# A nanobody against the acidic helix of a RelE/ParE-family toxin

## The site and the two chains

The residue that stands out at this site is K32, a lysine on a helical surface otherwise crowded with acids: E28, E33, D35, E36 and E39 all lie within a few positions of it in sequence. Nearby are F23, an exposed aromatic, and a β-strand running from V11 to M15. The target is a type II toxin-antitoxin system RelE/ParE family toxin from Gammaproteobacteria, and the sequence shown may be a single domain of it. Toxins of this kind are normally held in check by a partner antitoxin.

The binder is a nanobody, a single antibody domain that meets its target mainly through three loops, CDR1, CDR2 and CDR3. Everything below, structures and outcomes alike, was computed by a model that judges interfaces; nothing was measured. Residues are numbered sequentially along each chain, not by an antibody scheme.

Target sequence: MCAEKTEQQEVDVYMSRRFEKYFDSLTEPEQKEVDEQIELIMDNPEIGEKKKGDLDFLRVHKFRMNNQQYLLAYSWVEQKVKIYLLSMGSHENFYDDQKRHRKADLRLIS

Starting nanobody: QVQLQESGGGLVQPGGSLRLSCAASGSDLSNYVFGWYRQDPGKGRELVALIFSNGGKIYAGSVKGRFTISRDNAKNTVYLEMSSLKPEDTAVYYCNARDSRSIEEGDSFWGQGTQVTVSS

Each candidate was compared with the parent sequence, meaning the best design up to that point.

## The CDR3 loop and the edge of CDR2

The first candidate carried S102D, which put an acid in place of a small polar residue in CDR3. The model had not settled on a trustworthy arrangement for the parent sequence, so what S102 touched could not be said. The candidate underperformed the parent in silico, and the parent was kept. D102 had no reliable placement either, so the contacts offer no explanation.

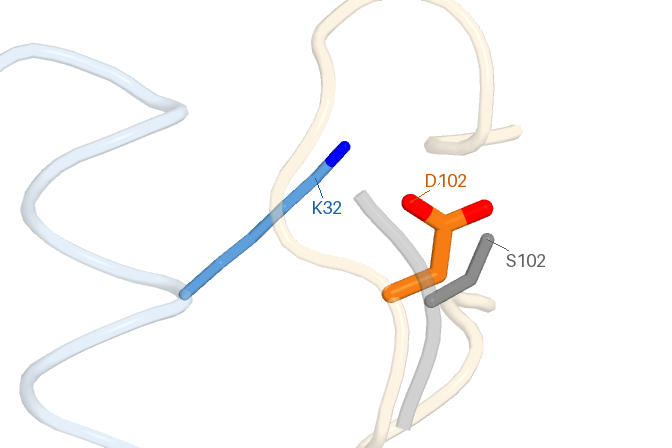
Close-up of S102D, with the old side chain in gray, the new one in orange and target residue K32 in blue. The close-ups each come from a single predicted structure, whose polar contacts are dashed; the text follows the consensus of the predictions, so the two can differ.

The next candidate joined two CDR3 mutations, R98K/S100P. One swapped a basic residue for another; the other replaced a small serine with rigid proline. The contacts of R98 and S100 were still undefined. In silico the candidate performed about level with the parent, which stayed in place. The new complex was no better defined, so the pair can only be called neutral as a pair.

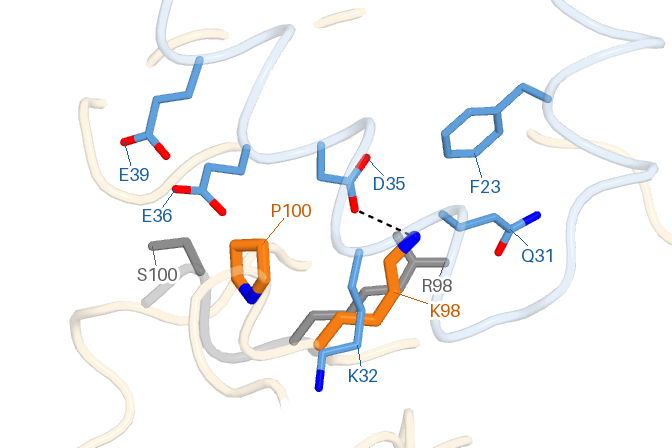
Close-up of R98K/S100P with target residues F23, Q31, K32, D35, E36 and E39.

G56D/I103L came next, placing an acid at a CDR2 glycine and exchanging one aliphatic residue for another in CDR3. Neither original residue had a dependable contact to describe. The candidate underperformed in silico and was dropped. With no confident arrangement afterwards, the drop could not be assigned to either mutation.

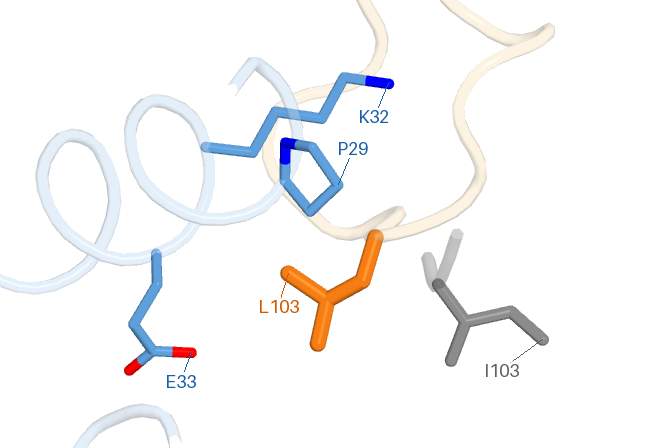
Close-up of I103L with target residues P29, K32 and E33.

I58A/S102D then trimmed a bulky CDR2 side chain to a methyl group and brought back the aspartate at 102. Again, the parent offered no reliable contacts for I58 or S102. This candidate outperformed the parent in silico and became the new parent sequence. The complex was now defined: A58 lay against the target's V13, and the backbone of D102 hydrogen-bonded to K32. Since S102D alone had ranked lower, the gain probably depended on I58A, perhaps because a smaller side chain fits better beside the strand. I58A was never tried alone, however, so the two may have worked together.

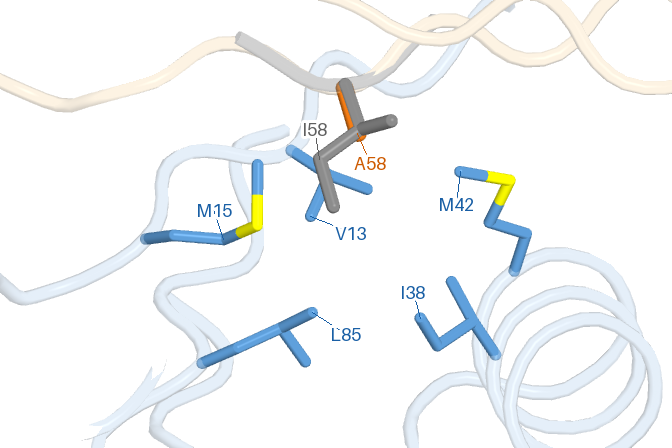
Close-up of I58A with target residues V13, M15, I38, M42 and L85.

## The CDR2 strand and the far end of CDR3

With contacts now visible, F52H/Y59E altered two aromatic residues of CDR2. F52 lay across D35, I38, E39 and M42 on the target helix. Y59 paired backbone to backbone with V13 and M15 on the target strand, while its ring rested on Y14. The candidate underperformed by a wide margin in silico, and the parent stayed. The confident arrangement vanished. Losing two large aromatic surfaces at once is a likely reason, though the double mutation cannot say which loss mattered more.

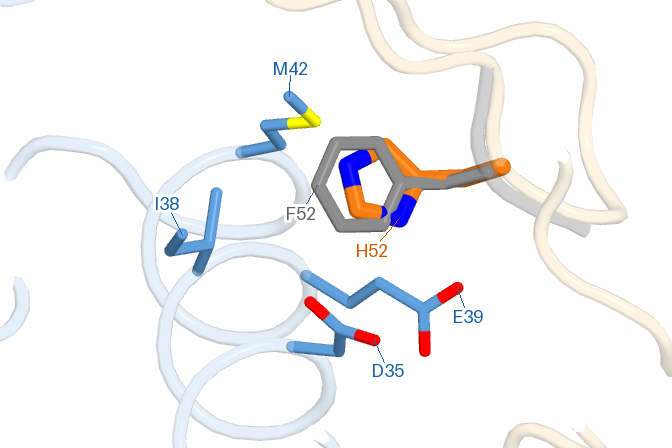
Close-up of F52H, laid onto the parent's pose, with target residues D35, I38, E39 and M42.

R98K/S108Y returned to CDR3. R98 rested on K32 and formed a salt bridge with D35, while S108, near the end of the loop, hydrogen-bonded to E28. In silico the candidate neither outperformed nor underperformed the parent, which was retained. K98 kept both of the arginine's contacts, as its matching positive charge would allow. Y108 exchanged the hydrogen bond for packing against E28, and V33 in CDR1 lost its contact with D35.

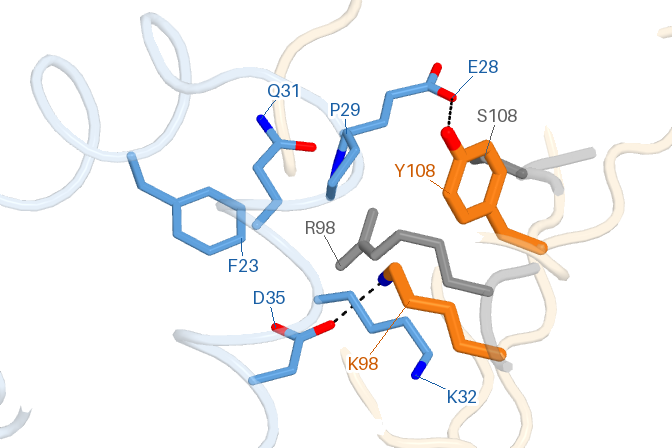
Close-up of R98K/S108Y with target residues F23, E28, P29, Q31, K32 and D35.

S108P tested the same serine by itself, replacing the residue that hydrogen-bonded to E28 with one that has no polar side chain. The result was another near tie in silico, and the parent remained. P108 still lay against E28, although the framework residue G61 lost its backbone pairing with M15. The hydrogen bond from S108 therefore seems to count for little in the prediction.

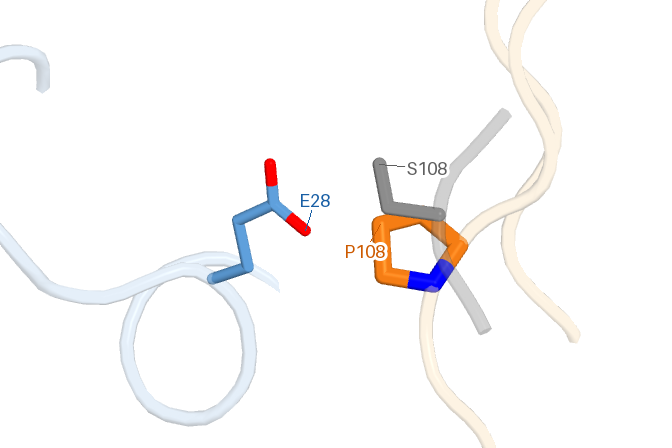
Close-up of S108P with target residue E28.

## CDR3 over the helix, CDR2 along the strand

I103K put a positive charge in CDR3 where the parent had an aliphatic residue that only grazed E36. The candidate outperformed the parent by a large margin in silico and was carried forward. K103 packed against E33 and formed salt bridges with both E33 and E36. The probable reason is simple: a basic side chain suits a patch of acids far better than isoleucine does.

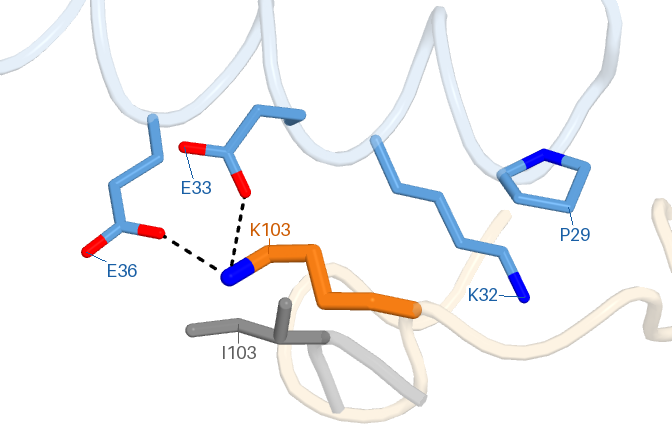
Close-up of I103K with target residues P29, K32, E33 and E36.

A58N/Y59Q then changed neighboring CDR2 positions to polar amides. A58 sat against V13; Y59 still provided the backbone pairing with V13 and M15 and the packing on Y14. In silico this candidate fell far behind the parent, which was kept. The N58 side chain did gain a hydrogen bond to the backbone of V13 and touched M15 as well. Q59, however, made only slight contact with V13 and E20, and K103 no longer packed against E33. The lost strand pairing and aromatic surface plausibly outweighed the new hydrogen bond, but the two mutations were not separated.

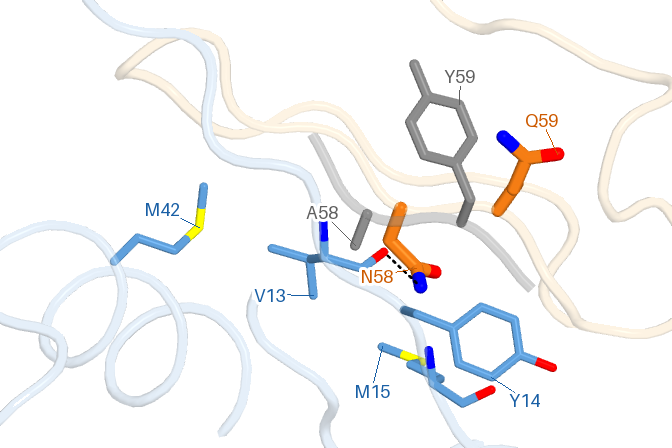
Close-up of A58N/Y59Q with target residues V13, Y14, M15 and M42.

## The F23 contact, CDR1 and the CDR2 turn

L50Y enlarged a CDR2 leucine that lay against F23. An aromatic residue facing another aromatic might look attractive, yet the candidate underperformed severely in silico and the parent stayed. Y50 still packed against F23. The one recorded change elsewhere was that the binder's E46 came near the target's E20, a pairing of like charges. That is unfavorable, but hardly enough to account for so large a drop.

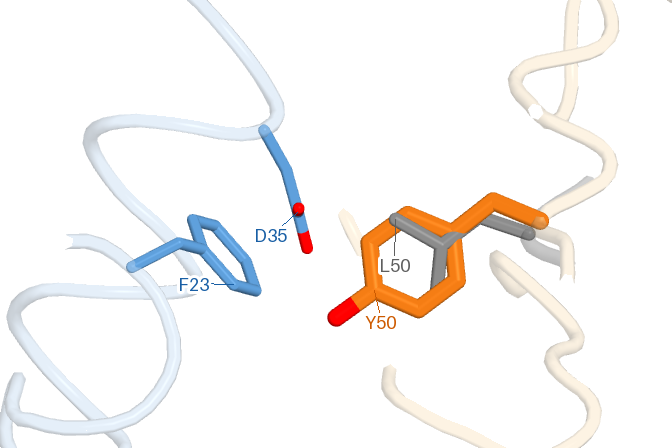
Close-up of L50Y with target residues F23 and D35.

V33I/D99F paired a small aliphatic enlargement in CDR1 with the replacement of a CDR3 acid by an aromatic. V33 rested on D35, and D99 had only a glancing contact with K32. The candidate underperformed in silico, leaving the parent in place. I33 kept the D35 contact, F99 merely brushed K32 and E36, and R98 gained a hydrogen bond to Q31. Against that, K103 lost its salt bridge with E36, which may explain part of the decline.

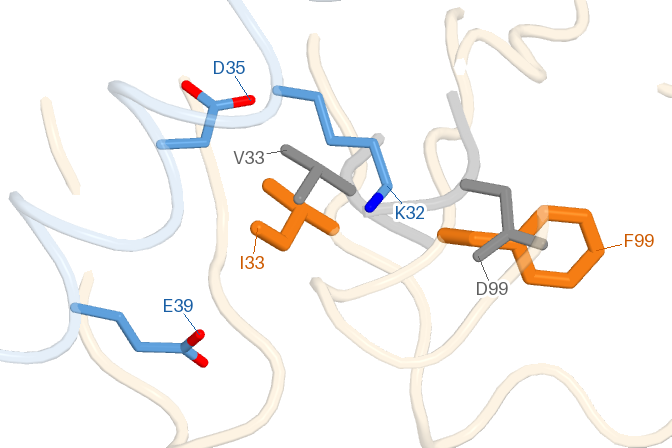
Close-up of V33I/D99F with target residues K32, D35 and E39.

G56Q gave the CDR2 glycine, which made marginal contact with M42, a long polar side chain. It underperformed by a wide margin in silico and was not adopted. Q56 did pack against M42, and R98 against Q31, but S53 lost its hydrogen bond to E39 and N54 lost its own to D43. The added bulk may have disturbed the neighboring turn, costing more than the new packing returned.

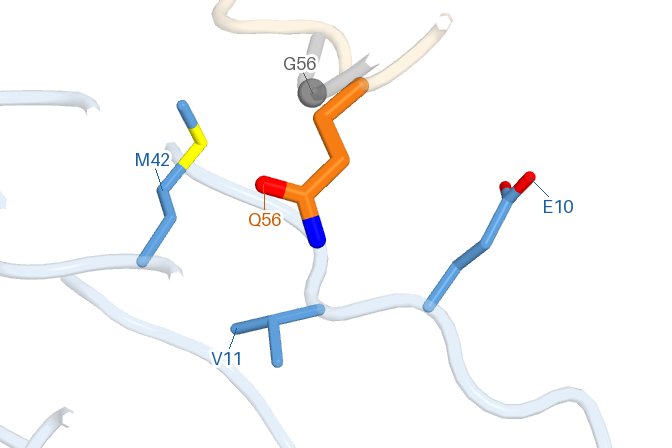
Close-up of G56Q with target residues E10, V11 and M42.

## The basic position at 103, CDR1 and the middle of CDR3

K103R kept the positive charge at 103 but changed its shape. The lysine packed against E33 and bridged both E33 and E36. The arginine candidate underperformed the parent in silico, so lysine stayed. R103 held only the salt bridge with E36, and losing the E33 interactions is the likely cost.

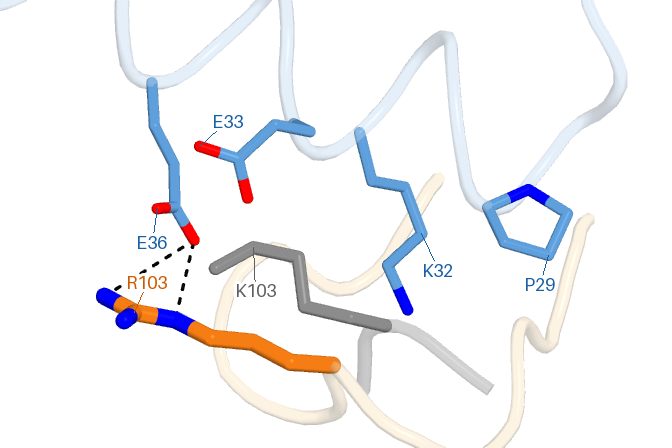
Close-up of K103R with target residues P29, K32, E33 and E36.

K103Q tested the same position without the charge, putting those contacts with E33 and E36 at stake. In silico it trailed the parent badly and was rejected. Q103 had no steady contact with the target, which fits the idea that this position needs a positive charge.

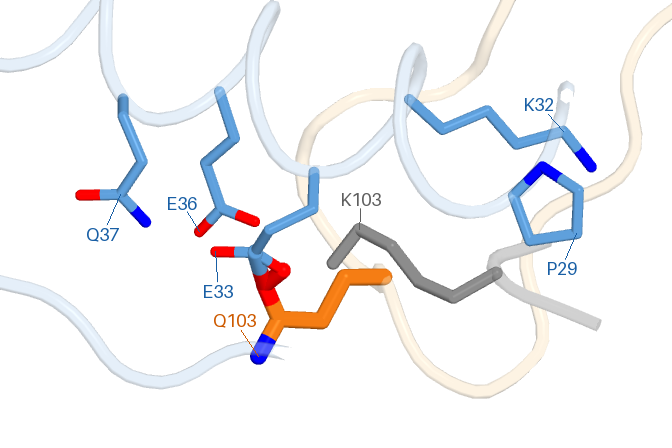
Close-up of K103Q with target residues P29, K32, E33, E36 and Q37.

V33I was then tried alone, again at the CDR1 residue resting on D35. It underperformed in silico, and valine was kept. I33 made the same contact and R98 gained a hydrogen bond to Q31, but K103 stopped packing against E33. That loss may contribute. The result also shows that V33I was enough to lower the prediction without D99F, whose own effect remains unknown.

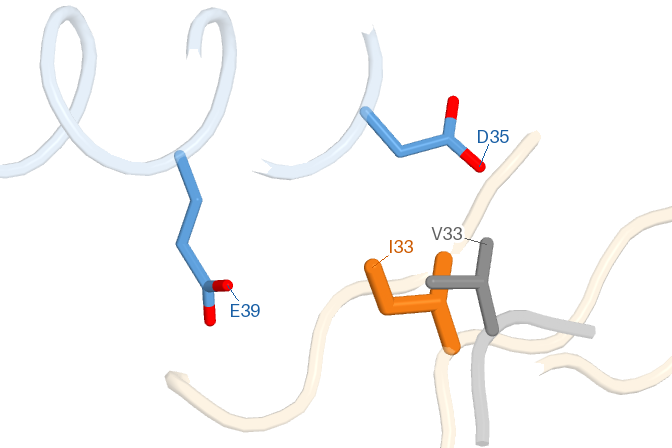
Close-up of V33I with target residues D35 and E39.

S100L replaced a small CDR3 serine, in slight contact with K32, with a larger aliphatic residue. The candidate outperformed the parent in silico and became the new parent sequence. L100 packed against D35 and E36, while R98 both hydrogen-bonded to and packed against Q31. There were costs: V33 lost D35, K103 lost its packing on E33, and E46 came close to the like-charged D24. The larger side chain's extra contact surface probably made up for them.

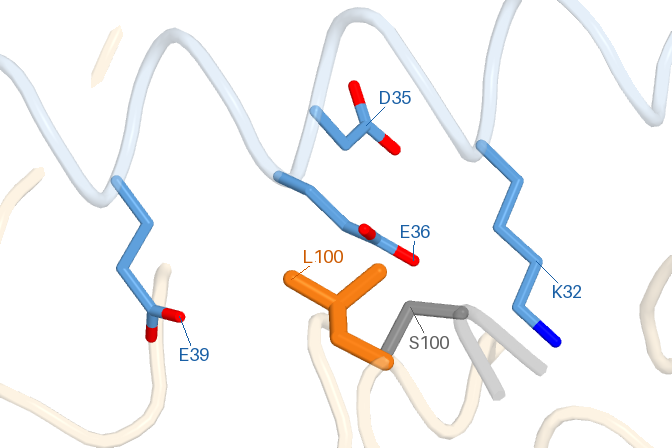
Close-up of S100L with target residues K32, D35, E36 and E39.

L100R followed at the same position, exchanging the leucine that covered D35 and E36 for a basic residue. On this acidic surface it nevertheless underperformed in silico, and leucine was retained. R100 packed against E39 and formed a salt bridge with it, and V33, S53 and N54 gained contacts too. But L100's packing was gone, and framework residue L47 lost both its packing on F23 and its backbone hydrogen bond to D24. Those losses may have outweighed the added charge pairing.

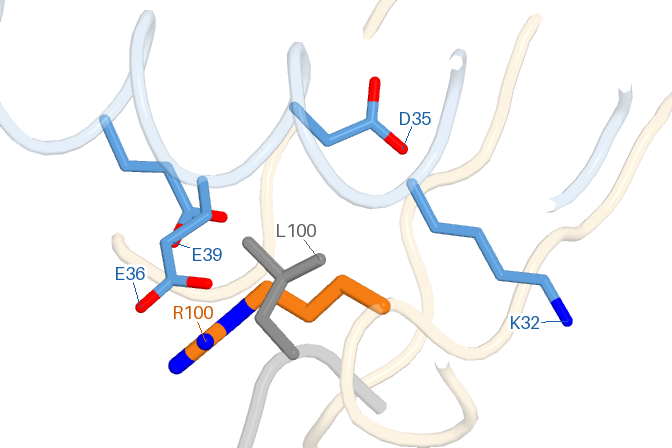
Close-up of L100R with target residues K32, D35, E36 and E39.

S53A removed the CDR2 hydroxyl from a serine hydrogen-bonded to E39. In silico it matched the parent without surpassing it, so the parent stood. A53 made only slight contact with E39, while L100 now packed against that residue, which may have offset the missing hydrogen bond.

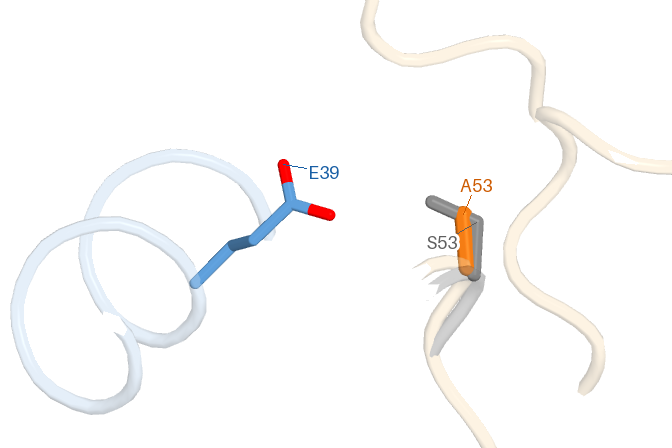
Close-up of S53A with target residue E39.

## The final complex

The best design overall was the parent sequence carrying I58A, S100L, S102D and I103K. It was predicted to bind far better than the starting nanobody, with a confident modelled interface.

Final nanobody: QVQLQESGGGLVQPGGSLRLSCAASGSDLSNYVFGWYRQDPGKGRELVALIFSNGGKAYAGSVKGRFTISRDNAKNTVYLEMSSLKPEDTAVYYCNARDLRDKEEGDSFWGQGTQVTVSS

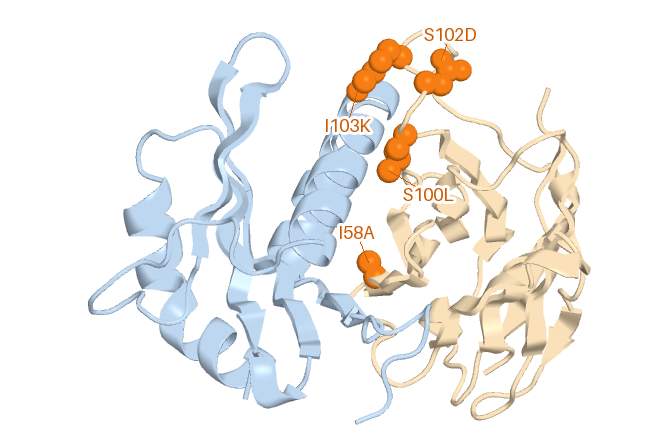
The whole final complex, with the target in pale blue, the binder in pale orange and the side chains that differ from the start as orange spheres.

## What this target wants from a binder

The predictions favor a binder that grips the acidic helix with CDR3 and runs CDR2 along the V13–M15 strand. At 103, lysine was best; arginine was weaker, glutamine much weaker, and the aliphatic start was clearly inferior to lysine. Position 98 appears to need a basic residue, since lysine replaced arginine without a clear change, though always alongside another mutation. Positive charge is not welcome everywhere, however: position 100 favored leucine over both serine and arginine.

In CDR2, the aromatics F52 and Y59 look important, but both were changed only in pairs. A small residue at 58 seems to suit the strand, with the same caution. Glycine is the safest choice at 56, where glutamine was strongly unfavorable and aspartate failed as part of a pair. Leucine at 50 and valine at 33 are best left alone, even though their larger replacements kept the same direct contacts. Positions 53 and 108 appear tolerant.

The broader lesson is to match charge where the helix offers acids, keep the strand pairing intact, and avoid adding bulk merely because a new contact seems possible.